# Side-chain edits to an antibody Fv modelled against a PIN-family toxin

The starting design is an antibody Fv that sits on a mostly helical surface of its target, the PIN-family toxin component of a toxin-antitoxin system from the Microgenomates group.

Target sequence: MEDNLPRIVIDTNVIISALVFGGNSKIIIEKLIKREFIAYTSPQLISELLEILLQKFNFSDEMIKKVEVQINSLSHVVYPTVEINIARDRDDNRVLEVAEESESSIIVTGDKDLLSLKVYKNIIIMNPKVFLEIIGN

Starting design: VH: EVQLVESGGGLVQPGGSLKLSCAASGFDDDSLGMNWVRQAPGKGLEWVARILSSILVSDTYYADSVKDRFTISRDDSKNTAYLQMNNLKTEDTAVYYCARPDADTEAVFAYWGQGTLVTVSS VL: QTVVTQEPSLTVSPGGTVTLTCGSSTGAVTTRNLVNWVQQKPGQAPRGLIGSTSDRVSGTPARFSGSLLGGKAALTLSGVQPEDEAEYYCLLGYNGYWVFGGGTKLTVL

Here is the predicted structure of the unmutated complex.
């Protein structure tokens, strides 16, 4: 039941880690494919992901398109209307905006600046390993 | 300390097969996109194949010279990449290196193994 | 067929400055090509020096710098040391695949 599943935002660096590195990040994406939680994203987060894959990891244009289709299929896209400026990095603030707009309870990230916040309002910020422990694996 | 160790090289006749392994250790993550690069005796470096994670999409690339004969694969649980080489030709004689990126500096060919020699001769 | 072209050889005096270049048959080299530079000394495995045009790999001396210059990638060595005598390869990314240059043999005399 979708209503009983955790509602989360996955930071771009976790998705990149799953695609390029593997490890705990890959396991999280496998669980998303199996619909074990509900993921939210935004056009800005998707754009950041695709740009990094293209510009820094030499993904082909065809592969970028496939990743875009898959992420859109697996995630709920929201359009935040409130600007947040509490993180030093602009892109970290975009993650917080999605989590607030979607009423998500968890942000999963490898970014030390976001992790240092620990909690933003009622949203718990955790790394991939901790997230996997919480959702029962 | 990061380390890449290639193995599986040897002497093989034309038309034969070999499987190379590249074991990674000492990295903070499981494995990055692995590349195979070869160097024929007295020649320059030639990129052979690339593999990234297969989650969401498959992402393997091959140089034209090896396409349809070589298959790159990986086992994330062992931090090991493989290169299955079939229908080997004398021009495939080379030292085969594996190389991986450094995520911190975005250098794709930052870390290299010591190489394993493949000799294809009759 | 994409060809990546480097000077076959260059000579520089100790303490001097030299710039190696890397050109593409497909057009101007840009940041999209994710230029990497690799050093190989005789009888040794290669080592990475530079990635993403200008980012030094950990342990790369500060005298090595990468850039784009006149539609080519460039590796500049300032204050060259005798141990910099090596072969230097650039490689460029092209929509999922990689192409090495032919290599530049740098002689330090």

Every structure and outcome here reflects a computed view of the interface, not a laboratory measurement. Binder residues carry the prefix HC (heavy chain) or LC (light chain), and unprefixed residues belong to the target. Numbering is sequential along each chain.

The HC CDR2 loop lays HC I55 and HC L56 against a hydrophobic patch that includes L19, I29 and I33, while HC CDR1 pairs with the backbone of V20 and F21. HC D76 and HC E106 form salt bridges with K26 and K56, respectively. The light chain covers the stretch from L54 to D61, with its CDR3 gathered around N58. Each design is compared with the reference, the best design so far, which is initially this one.

## Design 1: HC D29V

HC D29V, in CDR1, is predicted to leave the stability of the complex unchanged. The aspartate only grazes F21, and the valine finds no lasting partner. Elsewhere, HC D59 gains a salt bridge with K66 but nears the like-charged E62, and HC L52 moves from F59 to M63. These shifts may offset one another, and the edit is not kept.

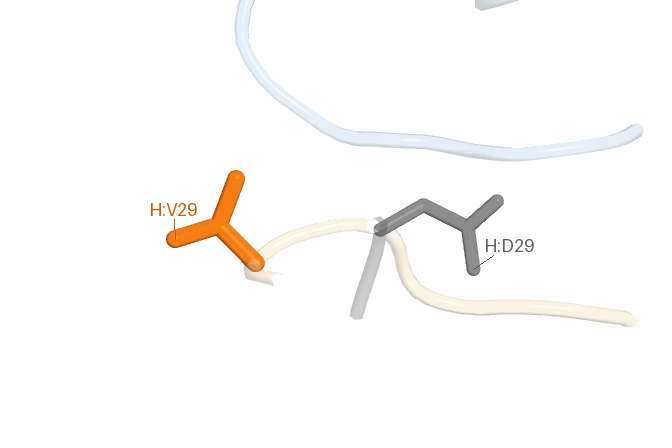
HC D29V, with the old binder overlaid on the new pose, the old side chain gray and the new one orange; target residues, blue in close-ups, are too distant to appear. Throughout, dashed lines are the polar contacts of just the one model drawn; the text goes by what most predictions agree on, which may be fewer bonds.

## Design 2: LC Y97A

The CDR3 edit LC Y97A has no appreciable effect on predicted stability. Tyrosine and alanine both hydrogen-bond to N58 through their backbone, which probably explains why the ring is dispensable. The reference stays the same.

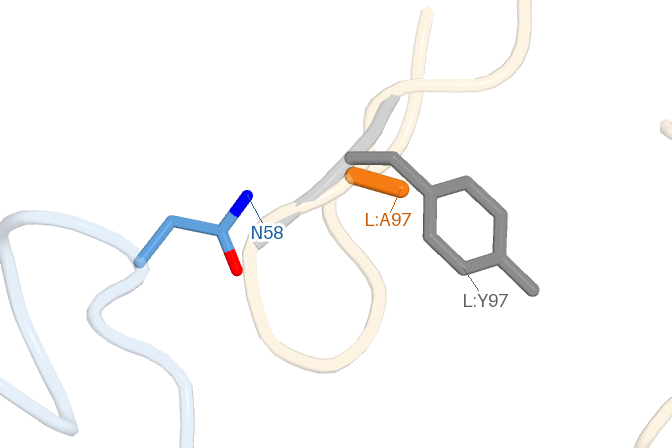
LC Y97A beside target N58.

## Design 3: LC R32K

With LC R32K in CDR1, the complex is predicted to be about as stable as before. Arginine rests against L54 and Q55, whereas lysine keeps the positive charge but only brushes Q55. The lost packing appears to matter little, and the edit is not carried forward.

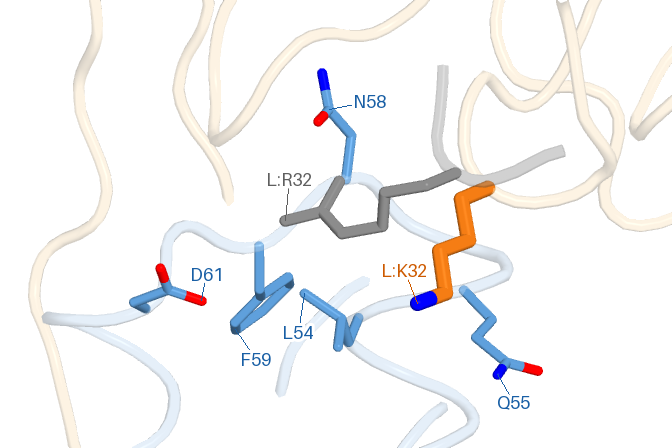
LC R32K with target L54, Q55, N58, F59 and D61.

## Design 4: LC L34S

LC L34S, also in CDR1, is predicted to stabilize the complex greatly. Leucine lies against Q55, K56 and N58, where a target helix gives way to a loop. Serine instead hydrogen-bonds to the backbone of Q55 and N58. New hydrogen bonds also join LC T31 and the backbone of LC R32 to Q55, and HC S54 to K26.

Helix ends often expose backbone groups that lack partners. A small hydroxyl side chain can satisfy them, and here it plausibly lets the surrounding loop settle closer too. This design becomes the reference.

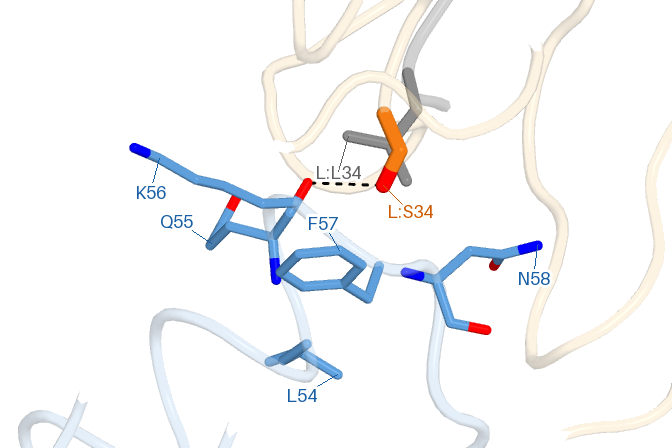
LC L34S with the target stretch from L54 to N58.

## Design 5: HC R50F

The CDR2 edit HC R50F is predicted neither to stabilize nor to destabilize the complex. Arginine donates hydrogen bonds to the backbone of F57 and N58, while phenylalanine makes no persistent contact. New bonds from HC S53 to L19 and K26, and from HC R74 to F21, may compensate, although HC S54 and HC Y61 also lose bonds. The reference keeps arginine.

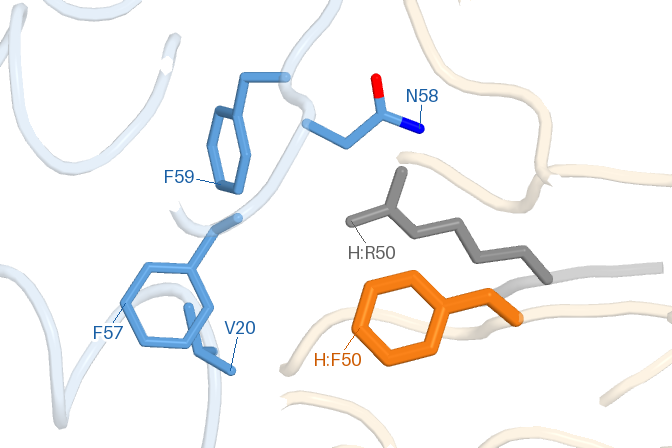
HC R50F with target V20, F57, N58 and F59.

## Design 6: HC E106Y

Introducing HC E106Y into CDR3 is predicted to stabilize the complex. In the reference, glutamate forms a salt bridge with K56 and touches F57. Tyrosine gives up the charge pair but nestles among I16, I52, K56 and F57. Nearby, HC R100 comes into contact with F21, while a few HC CDR2 contacts lapse.

This site is largely nonpolar, including the aliphatic stem of K56, so burying a ring there is probably worth more than the salt bridge. The edit joins LC L34S in the new reference.

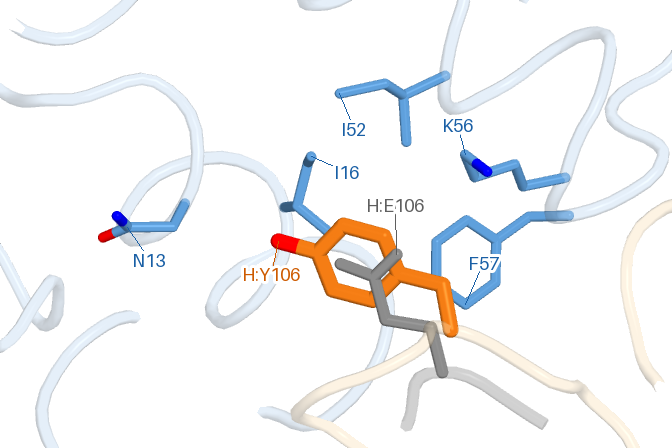
HC E106Y with target N13, I16, I52, K56 and F57.

## Design 7: HC S31T

Predicted stability holds level with HC S31T in CDR1. Serine sits against F21 and G22, and the branched threonine retains only a glancing contact with F21. That packing seems to contribute little, and serine stays.

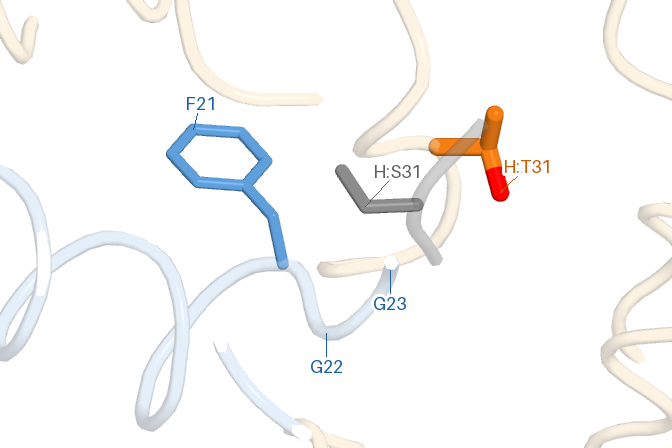
HC S31T near target F21, G22 and G23.

## Design 8: LC G96T

LC G96T, in CDR3, is predicted to be neutral for the complex. Threonine preserves the hydrogen bonds that the glycine backbone makes with N58 and adds contact with S60. HC S54 regains its bond to K26, but HC Y61 and LC N95 lose theirs to S60 and D61, respectively. The exchange appears even, and the edit is set aside.

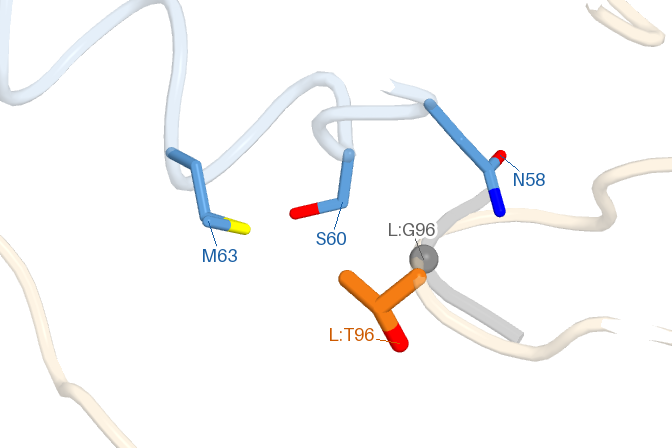
LC G96T with target N58, S60 and M63.

## Design 9: LC S34K

The CDR1 edit LC S34K is predicted to destabilize the complex. In the current reference, serine bonds to the Q55 backbone and touches K56. Lysine lies along L54, Q55 and N58 and hydrogen-bonds to N58, but the bond to the Q55 backbone disappears. So do the bonds from LC T31 to Q55 and from the LC N95 backbone to N58. The longer side chain seems to disturb more than it contributes, and serine is retained.

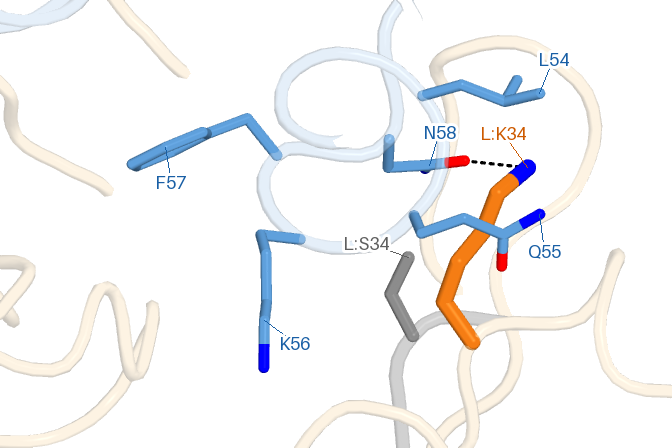
LC S34K with target L54, Q55, K56, F57 and N58.

## Design 10: HC S58M

No change in stability is predicted for HC S58M in CDR2. Serine and methionine alike only skim M63, suggesting that the added hydrophobic surface finds nowhere to bury itself. The reference stands.

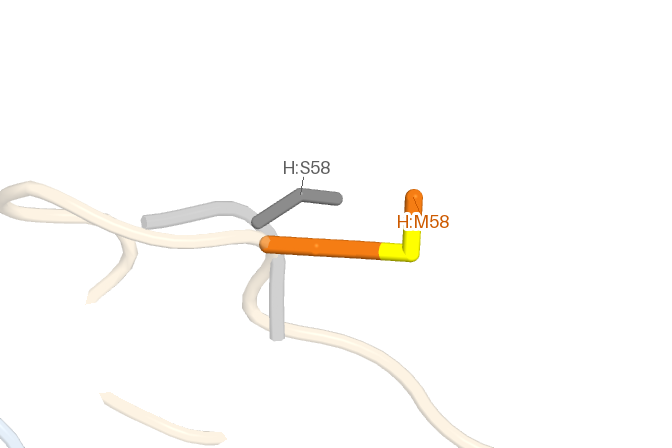
HC S58M, with no target residue near enough to be drawn.

## Design 11: HC S53G

HC S53G, also in CDR2, leaves predicted stability much as it is. Removing the hydroxyl costs its hydrogen bonds to the backbone of A18 and L19. Glycine keeps the main-chain bonds to L19 and K26 and adds one to V20, which may make up the difference. The edit is not adopted.

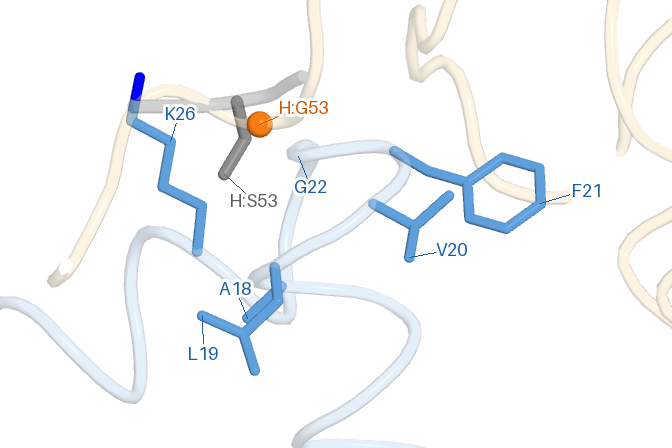
HC S53G with target A18 through G22, and K26.

## Design 12: LC S34L

LC S34L restores the starting CDR1 residue and is predicted to destabilize the complex severely. Leucine leans on Q55 and N58, but its side chain cannot replace serine's bond to the Q55 backbone. As with lysine, the bonds from LC T31 to Q55 and from LC N95 to N58 are lost.

Both larger residues thus appear to disrupt the same polar network. Lysine may fare less badly because it still offers a hydrogen bond. Serine remains in the reference.

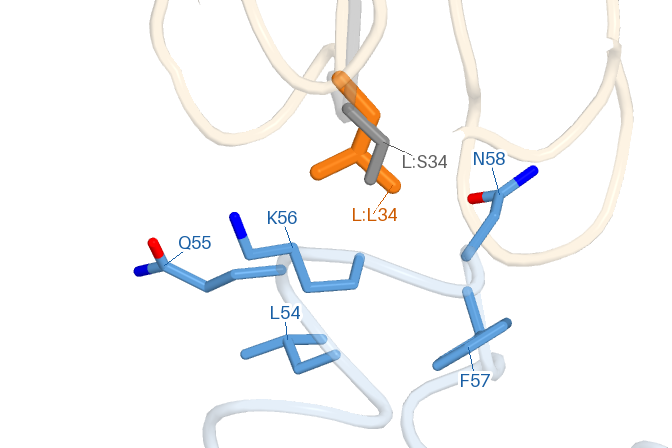
LC S34L with the target stretch from L54 to N58.

## Design 13: HC L56T

In CDR2, HC L56T is predicted to stabilize the complex. Leucine contacts L19, I29, I33 and Q70. Threonine leaves the hydrophobic residues, stays against Q70 and hydrogen-bonds to it. HC CDR1 also rearranges: HC D30 engages F21, G22 and G23, while HC S31 loses its packing there and HC L32 loses a backbone bond to F21.

The gain could come from the polar match with Q70, from the resettled loops, or from both, and the contacts do not separate these explanations. This design becomes the reference.

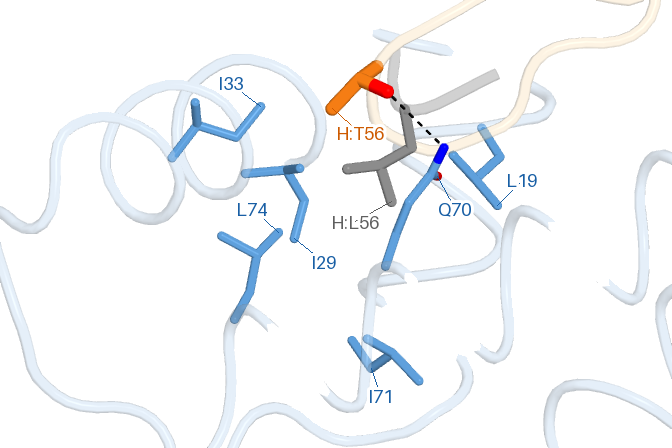
HC L56T with target L19, I29, I33, Q70, I71 and L74.

## Design 14: HC L32I

The design carrying HC L32I in CDR1 is predicted to match the reference in stability. Leucine touches F21 and G22, and isoleucine extends that footprint to L19 and V20. The wider contact brings no evident benefit, so leucine is kept.

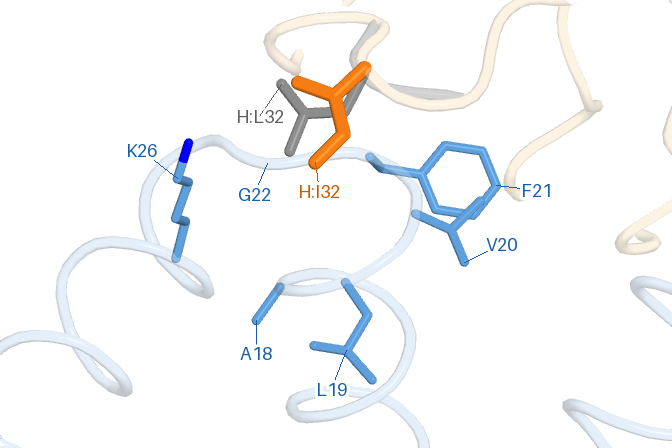
HC L32I with target A18 through G22, and K26.

## Design 15: HC L32H

HC L32H, at the same position, is predicted to have a neutral effect on the complex. Histidine maintains leucine's contacts with F21 and G22 and also reaches K26. Since aliphatic and polar aromatic residues fare alike, the position seems tolerant of side chains of about this size. The reference is unchanged.

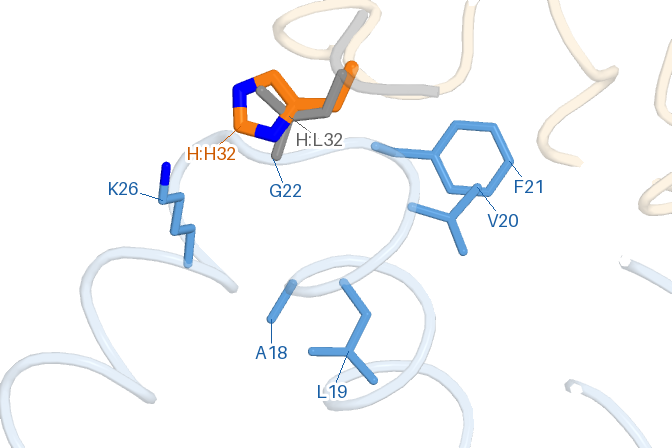
HC L32H beside target A18, L19, V20, F21, G22 and K26.

## The combined design: LC L34S, HC E106Y and HC L56T

Design 13 ranks highest in the series. Together, its three edits are predicted to stabilize the complex greatly relative to the start, and its interface is modelled with confidence.

Final design: VH: EVQLVESGGGLVQPGGSLKLSCAASGFDDDSLGMNWVRQAPGKGLEWVARILSSITVSDTYYADSVKDRFTISRDDSKNTAYLQMNNLKTEDTAVYYCARPDADTYAVFAYWGQGTLVTVSS VL: QTVVTQEPSLTVSPGGTVTLTCGSSTGAVTTRNSVNWVQQKPGQAPRGLIGSTSDRVSGTPARFSGSLLGGKAALTLSGVQPEDEAEYYCLLGYNGYWVFGGGTKLTVL

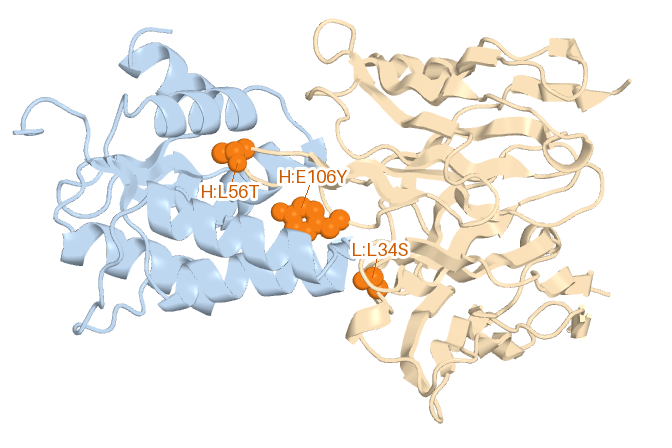
The whole final complex, with the target pale blue, the binder pale orange and the side chains that differ from the start as orange spheres.

The predictions favor, most clearly, a small hydrogen-bonding residue at LC 34, where serine meets the backbone of Q55. At HC 106 they favor tyrosine over glutamate, placing an aromatic ring among I16, F21, I52, K56 and F57. At HC 56 they favor a compact polar residue, threonine, paired with Q70, while the neighboring HC I55 covers I33, I71 and L74.

Around these positions, the modelled interface relies heavily on backbone hydrogen bonds, from HC CDR1 to V20 and F21 and from LC CDR3 to N58. The side-chain edits tried in those two loops make little difference. The predictions argue against bulk at LC 34, especially leucine, against keeping a salt bridge where a ring can fill the nonpolar site, and against assuming that more packing alone makes a more stable complex.